Engineer: The target is a DUF4325 domain-containing protein from Leptospira, possibly a single domain of it: MVLKLLDYVSNGSSAMEGNEIFEILLNLLETNENISISFKGLGAVSSSFVNSAFIRLLDKYSFNEIQKRIKFIDTLKIHNNLIKQRFQFETSTRLTNTKV

The starting nanobody, numbered sequentially along the chain, is: EVQLVESGGGLVQPGGSLRLSCAASGVIFGLYDVGWFRQAPGKGREFVATHEVEILGGRTNYADSVKGRFTISRDNAGNSVYLQMNSLRAEDTAVYYCLFTNGGPGSSGSSLEYWGQGTQVTVSS

Modelled complex:
Amino acid sequence: MVLKLLDYVSNGSSAMEGNEIFEILLNLLETNENISISFKGLGAVSSSFVNSAFIRLLDKYSFNEIQKRIKFIDTLKIHNNLIKQRFQFETSTRLTNTKV
Amino acid sequence: EVQLVESGGGLVQPGGSLRLSCAASGVIFGLYDVGWFRQAPGKGREFVATHEVEILGGRTNYADSVKGRFTISRDNAGNSVYLQMNSLRAEDTAVYYCLFTNGGPGSSGSSLEYWGQGTQVTVSS
């Protein structure tokens, strides 16, 4: 299953666009084993967008599950760096605050 | 504390094979780019292979001198990265180090790098 972001957002600049993508992803994850998220045609996106759309998945799924089921494709280096840094920061923060 | 422990080195004949392992602790391994570097006596560290974070496609890259002979792989569940080395040559003799790295949020000006202690690979008839 491929989710092309430009089918749903203008430019990935806001948390509002991110929230919309998040809701779509929740529904797709209920019905699909694997999802590819395509950044084709997007320029720079904001950290607010990435947080609201993708980092928020950590509220419902472990990172291990996310990395098995989701891949980011057609990305630029700026996309890769932002996504990586946001996941790394958020998972590190949750790891130090985790009560098992 | 992040720790990387390499293993699997040794003495092998030319044309032989070895599999290096690097076990990580103190970190969520699947969030880091990982790689292997090597250092022959009297030389600087030489890039061997990298494996990018899988959620971003998991691309692998190799030095030209090892392409087709070496394969990097990772095991997210076991917090380990591997280097399968086939068709070994005398020039592959070196201490092999694993590396993993991120651009941690508090280090905007530099990458965070963790290095293992190294494992010796000697290719000799």
């Amino acid at each position: 299953m491929v989710l092309k972001l430009l089918d749903y957002v203008s430019n990935g600049s806001s948390a509002m666009e991110g929230n919309e993508i998040f809701e779509i992803l929740l529904n797709l994850l209920e019905t699909n084993e694997n999802i590819s998220i395509s950044f084709k045609g997007l320029g720079a996106v904001s950290s607010s967008f990435v947080n609201s759309a993708f980092i928020r998945l950590l509220d419902k799924y472990s990172f291990n599950e996310i990395q098995k089921r989701i891949k980011f494709i057609d990305t630029l280096k700026i996309h890769n760096n932002l996504i990586k840094q946001r996941f790394q920061f958020e998972t590190s923060t949750r790891l130090t605050n985790t009560k098992v | 504390e992040v720790q990387l422990v390499e293993s699997g080195g040794g003495l092998v004949q030319p044309g032989g094979s070895l599999r290096l392992s690097c076990a990580a602790s103190g970190v969520i391994f699947g969030l880091y780019d990982v790689g292997w570097f090597r250092q022959a006596p009297g030389k600087g560290r030489e890039f061997v292979a990298t494996h990018e974070v899988e959620i971003l496609g998991g691309r692998t890259n190799y030095a030209d001198s090892v392409k087709g002979r070496f394969t990097i792989s990772r095991d997210n569940a076991g917090n380990s990265v591997y280097l399968q080395m086939n068709s070994l040559r005398a020039e592959d003799t070196a201490v092999y180090y694993c590396l993993f790295t991120n651009g941690g949020p508090g280090s905007s000006g530099s990458s965070l790098e963790y290095w293992g202690q190294g494992t010796q690979v000697t290719v000799s008839s």

Analyst: All structures and effects here are predicted, and none rests on a binding measurement.

Engineer: What does I28R in the nanobody's CDR1 do?

Analyst: The starting design has no reliable pose, so Ile28 has no contacts to assign. The variant comes out behind in the prediction. Its placement is just as uncertain, leaving the loss unexplained.

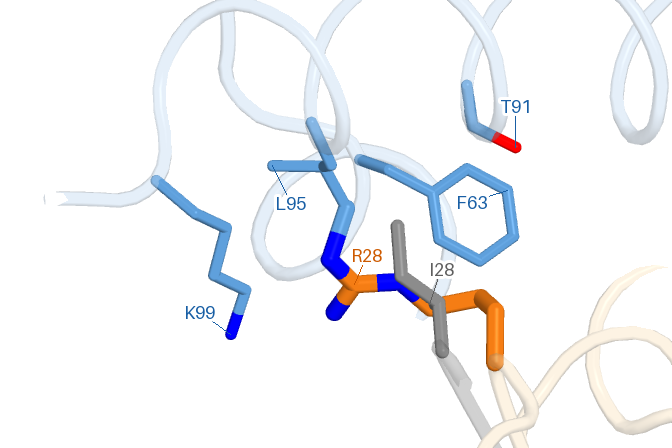
I28R near target Phe63, Thr91, Leu95 and Lys99, with the old side chain gray, the new one orange and target residues blue. In every panel, a dashed line is a polar contact in that particular model; the text goes by what most predictions agree on, which may be fewer bonds.

Engineer: What about I28L/L56N, in CDR1 and CDR2?

Analyst: Neither old residue has a dependable partner. The predicted effect is negative. The binder still fails to settle, and the two swaps cannot be judged separately.

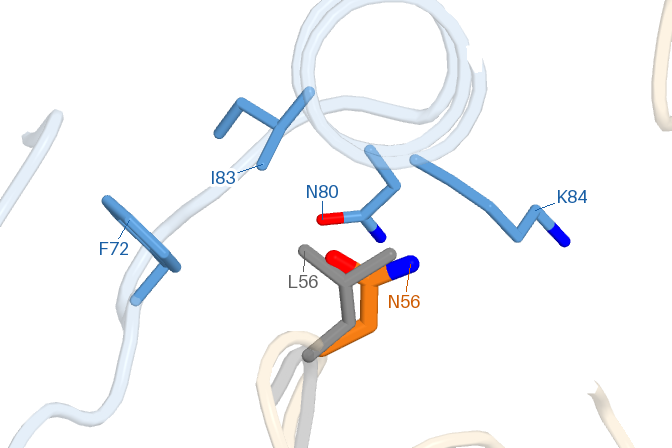
L56N with target Phe72, Asn80, Ile83 and Lys84.

Engineer: And D33Q/N102M, in CDR1 and CDR3?

Analyst: What Asp33 and Asn102 touch is also uncertain. This variant is expected to be a weaker binder. It gives up a negative charge, but no clear pose shows whether that matters.

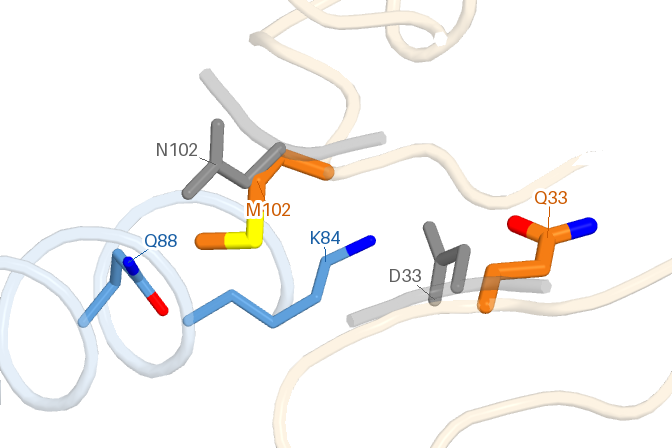
D33Q/N102M with target Lys84 and Gln88.

Engineer: How does L31R in CDR1 fare?

Analyst: Leu31 has no established contacts yet. The swap is predicted to impair binding. With the binder still unplaced, the structure offers no reason.

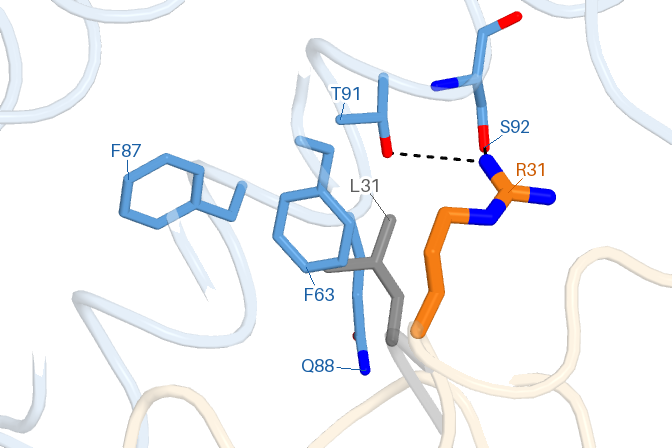
L31R with target Phe63, Phe87, Gln88 and Thr91.

Engineer: What happens with I55F in CDR2?

Analyst: Ile55 likewise has no reliable partners. The variant comes out ahead in the prediction and becomes the current lead. A defined pose appears, with Phe55 nestled against target Phe63, Gln67, Phe72 and Phe87, and a hydrogen bond between its backbone and that of Phe72. The broad ring probably fills this aromatic patch well enough to anchor the binder.

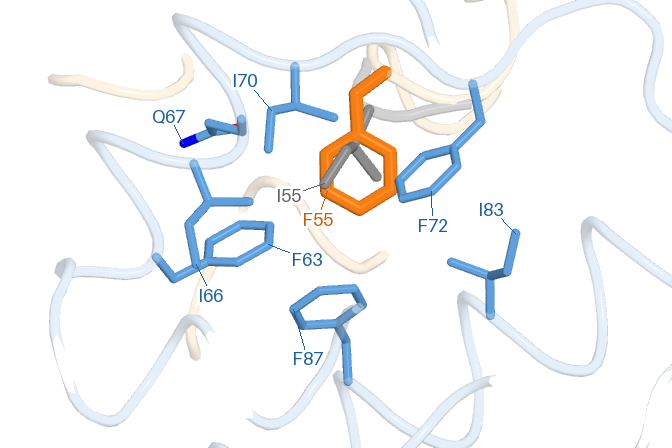
I55F with target Phe63, Gln67, Phe72, Ile83 and Phe87.

Engineer: On that lead, what does L31M do?

Analyst: Leu31 rests on target Phe63, Phe87, Gln88 and Thr91, and its backbone hydrogen-bonds to Gln88. The predicted effect is negative. Methionine keeps all the same partners, so the contacts do not explain the drop.

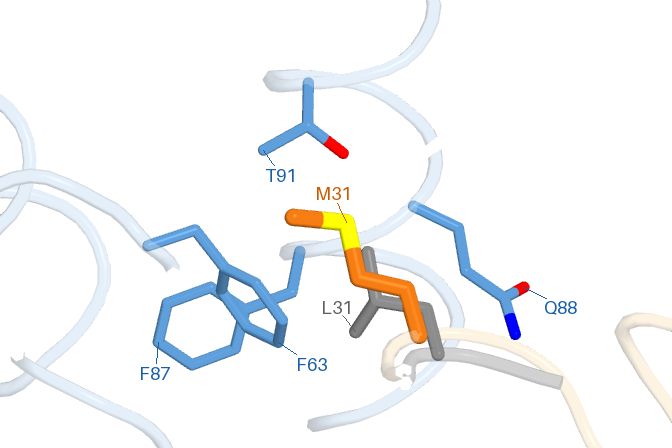
L31M with target Phe63, Phe87, Gln88 and Thr91.

Engineer: What about V53G in CDR2?

Analyst: Val53 leans against target Lys84. The variant falls far behind in the prediction, and the defined pose is lost. Glycine removes the side chain and frees the backbone, which may loosen the loop carrying Phe55.

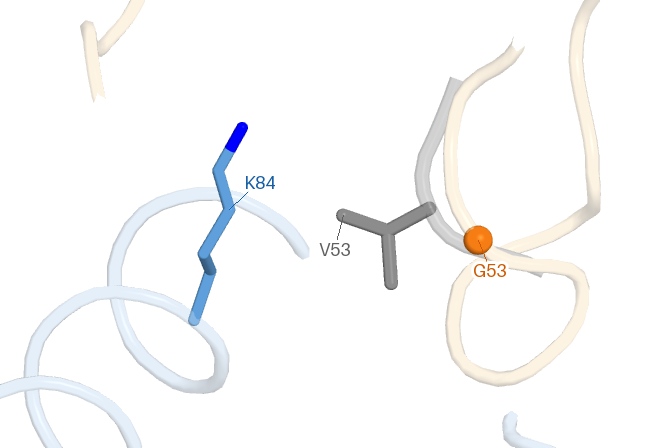
V53G with target Lys84.

Engineer: And D33Y/P105A, in CDR1 and CDR3?

Analyst: Asp33 forms a salt bridge with target Lys84, while Pro105 only grazes target Lys77. The variant is expected to be a much weaker binder. No reliable pose remains. Replacing the charged partner of Lys84 with a bulky ring is a plausible cause, though losing proline's stiffness could contribute.

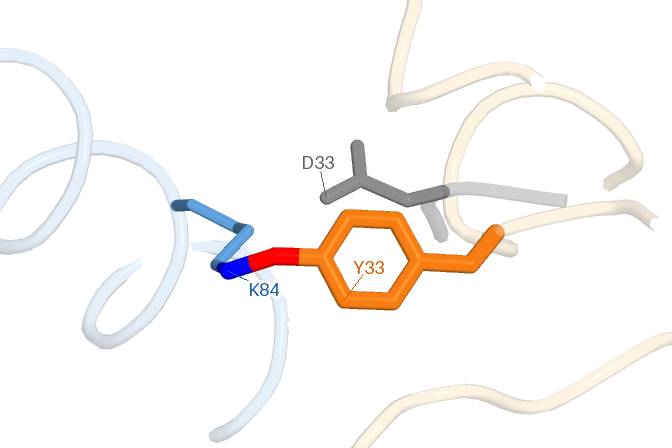
D33Y with target Lys84.

Engineer: How does V53P/G103E, in CDR2 and CDR3, compare?

Analyst: Val53 sits against target Lys84, which Gly103 just brushes. The pair is predicted to improve binding, and both swaps join the current lead. Pro53 and Glu103 touch Lys84 only lightly, while binder Asn102 gains a hydrogen bond to target Gln88. Proline may steady CDR2, and glutamate may suit the nearby positive charge, but neither can take the credit alone.

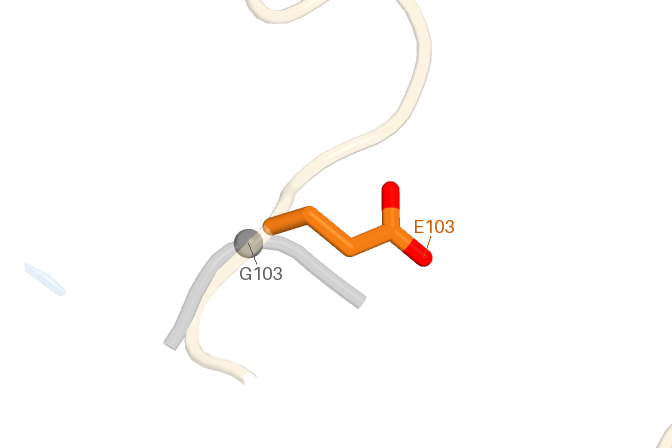
G103E, with no target residue close enough to be drawn.

Engineer: What does L31M/N102P do from there?

Analyst: Leu31 still has its contacts with target Phe63, Phe87, Gln88 and Thr91, and Asn102 lies against Gln88 and hydrogen-bonds to it. The predicted effect is positive, so the current lead takes both swaps.

Met31 keeps those partners except Phe87, Pro102 hardly reaches Gln88, and binder Ile28 leaves target Thr91. In exchange, Glu103 settles against target Gln85 and bonds to Gln88 through its backbone, and framework Asn76 meets target Gln67. Proline may reshape CDR3 helpfully. However, L31M alone was tried on an earlier lead, so the individual contributions remain uncertain.

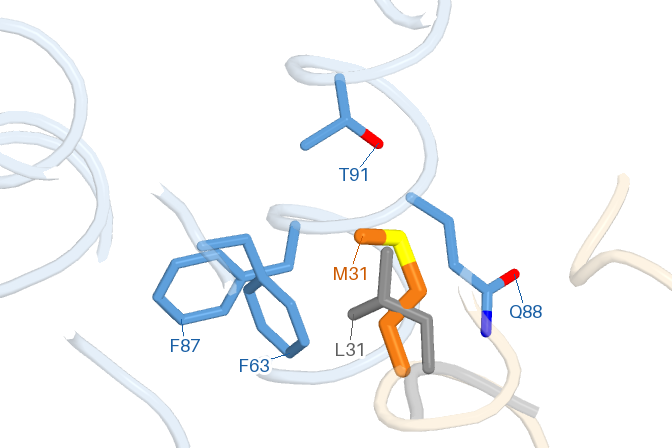
L31M with target Phe63, Phe87, Gln88 and Thr91.

Engineer: What about G30T/R59T, in CDR1 and CDR2?

Analyst: Gly30 skims target Phe63 and Gln67, and Arg59 hydrogen-bonds to the backbone of target Thr75. The variant comes out far behind in the prediction. Thr30 presses on Gln67, Thr59 makes no lasting contact, and the pose shifts, with binder Asn76 losing its hydrogen bond and packing with Gln67. Crowding at position 30 and shorter reach at 59 could both be responsible.

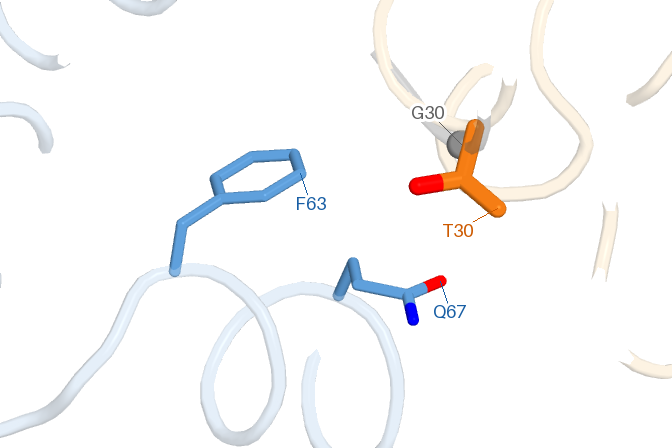
G30T with target Phe63 and Gln67.

Engineer: And G30I/E54D, in the same loops?

Analyst: Gly30 has those light contacts, and Glu54 only brushes target Lys71. These swaps are predicted to impair binding severely. Ile30 lies against target Phe63 and Gln67, while Asp54 stays marginal. The binder moves, separating its Ile28 from Phe63 and its Asn76 from Gln67. The added bulk may displace more useful contacts than it creates.

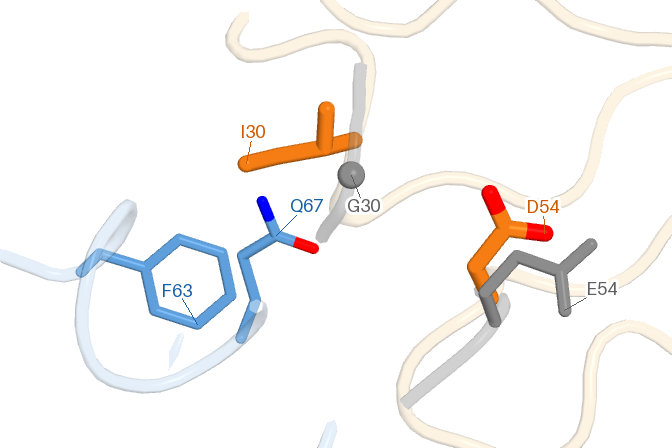
G30I/E54D with target Phe63 and Gln67.

Engineer: What does I28L do on its own?

Analyst: In the current lead, Ile28 rests on target Phe63. The variant is expected to be a weaker binder. Leu28 only grazes target Phe63 and Asn64. Leucine is similarly hydrophobic but branches farther from the backbone, which seems to fit this spot less well.

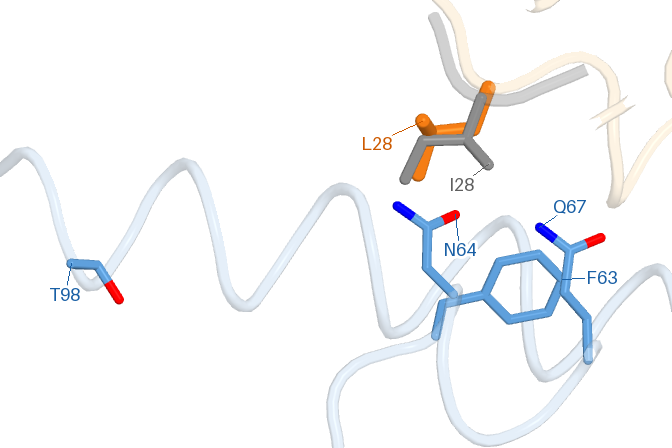
I28L with target Phe63, Asn64 and Gln67.

Engineer: How about G106S in CDR3?

Analyst: Gly106 has no consistent contact with the target. The variant comes out about level in the prediction, and the current lead stays. Serine finds no partner either, which probably explains the lack of effect.

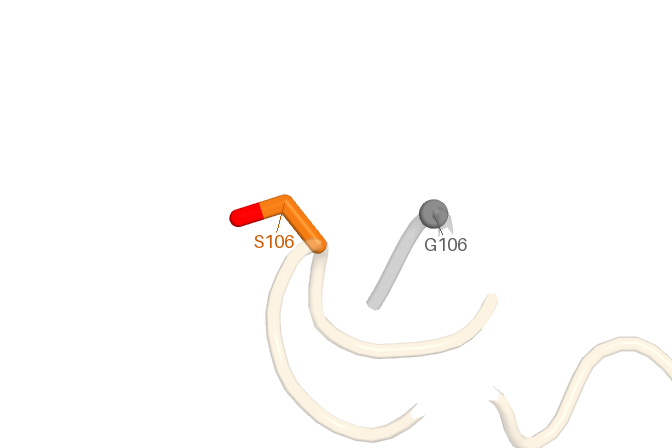
G106S, with the old binder laid onto the new pose and no target residue close enough to be drawn.

Engineer: What happens with E103Y in that loop?

Analyst: Glu103 now lies against target Lys84 and Gln85, forms a salt bridge with Lys84, and bonds to Gln88 through its backbone. The predicted effect is negative. Tyr103 keeps the backbone bond and turns to target Asn81 for packing and a hydrogen bond. That apparently does not make up for losing the charge pair and the Gln85 contact.

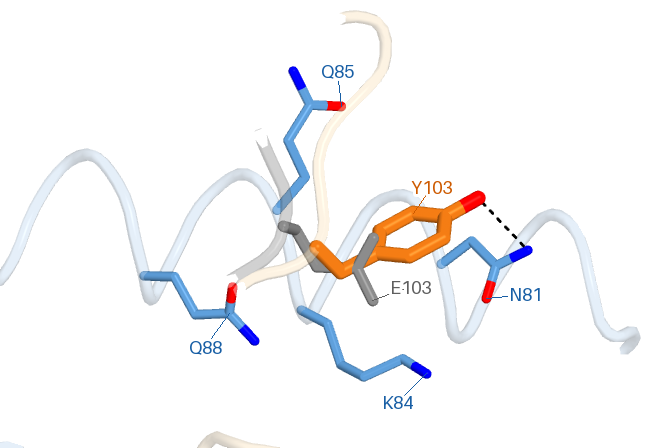
E103Y with target Asn81, Lys84, Gln85 and Gln88.

Engineer: What about G30V/E54S?

Analyst: Gly30 lightly touches target Phe63 and Gln67, as Glu54 does target Lys71. The variant is expected to be a far weaker binder. Val30 presses against Phe63 and Gln67, and Ser54 remains peripheral. The pose shifts, costing binder Asn76 its hold on Gln67 and Glu103 its packing against target Gln85. All the branched replacements for Gly30 accompany a shift, suggesting too little room, although each comes with another swap.

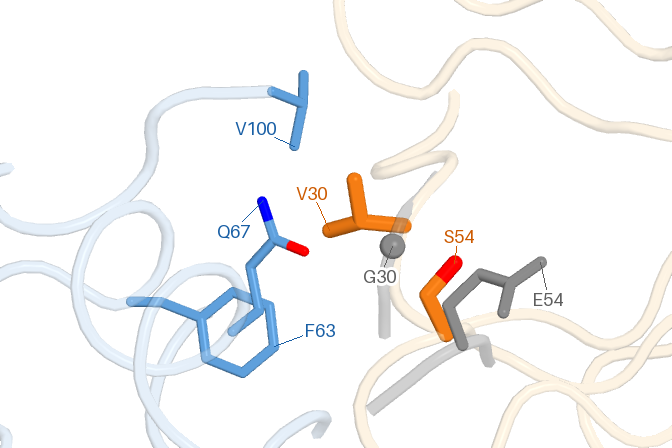
G30V/E54S with target Phe63 and Gln67.

Engineer: And M31H/F55T?

Analyst: Met31 contacts target Phe63, Gln88 and Thr91. Phe55 sits among target Phe63, Gln67, Phe72, Ile83 and Phe87, and both binder residues make backbone hydrogen bonds. The pair is predicted to impair binding greatly, and no dependable pose survives. Threonine is probably too small and polar for the aromatic patch, though histidine may also disturb the neighboring packing.

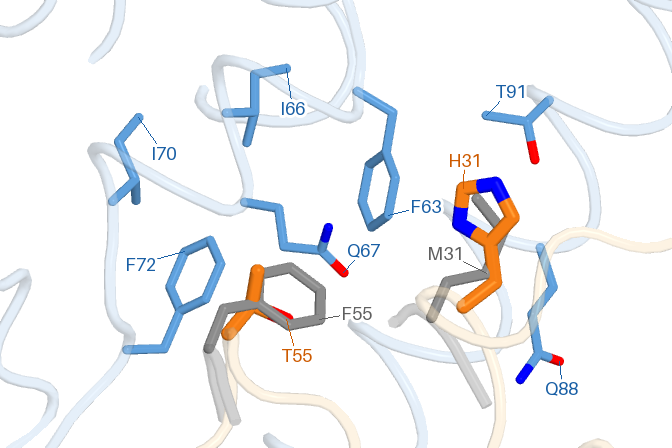
M31H/F55T with target Phe63, Gln67, Phe72, Gln88 and Thr91.

Engineer: Which design is best overall?

Analyst: The one carrying L31M/V53P/I55F/N102P/G103E. It comes out far ahead of the start in the prediction, with moderate confidence in its interface.

Its sequence is: EVQLVESGGGLVQPGGSLRLSCAASGVIFGMYDVGWFRQAPGKGREFVATHEPEFLGGRTNYADSVKGRFTISRDNAGNSVYLQMNSLRAEDTAVYYCLFTPEGPGSSGSSLEYWGQGTQVTVSS

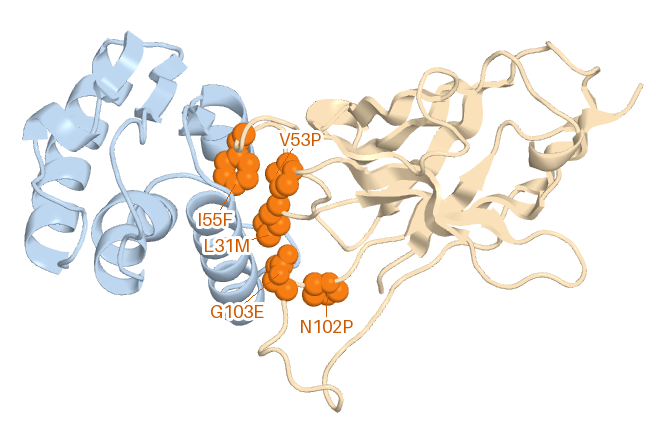
The whole final complex, with the target pale blue, the binder pale orange and side chains that differ from the start as orange spheres.

Engineer: So what does this target want from a binder?

Analyst: The predictions favor an aromatic anchor at binder position 55, set among target Phe63, Phe72, Ile83 and Phe87, with its backbone bonded to the Phe72 strand. Hydrophobic side chains surround it: Ile28 and Met31 on target Phe63, and Leu56 on target Phe72 and Ile83. Whether methionine or leucine suits position 31 may depend on the surrounding residues.

They also favor acidic side chains at binder positions 33 and 103, paired with target Lys84. Hydrogen bonds secure the edges, from the backbones of binder Met31 and Glu103 to target Gln88, from the Leu56 backbone to target Asn80, from Arg59 to target Thr75, and from framework Asn76 to target Gln67. Prolines at binder positions 53 and 102 belong to favorable pairs, perhaps because they stiffen the loops.

The changes to avoid, as predicted, are glycine at 53, leucine at 28 and the loss of the charge at 103. Branched side chains at 30, tyrosine at 33 and a small polar residue at 55 also look unfavorable, though that evidence comes from paired swaps.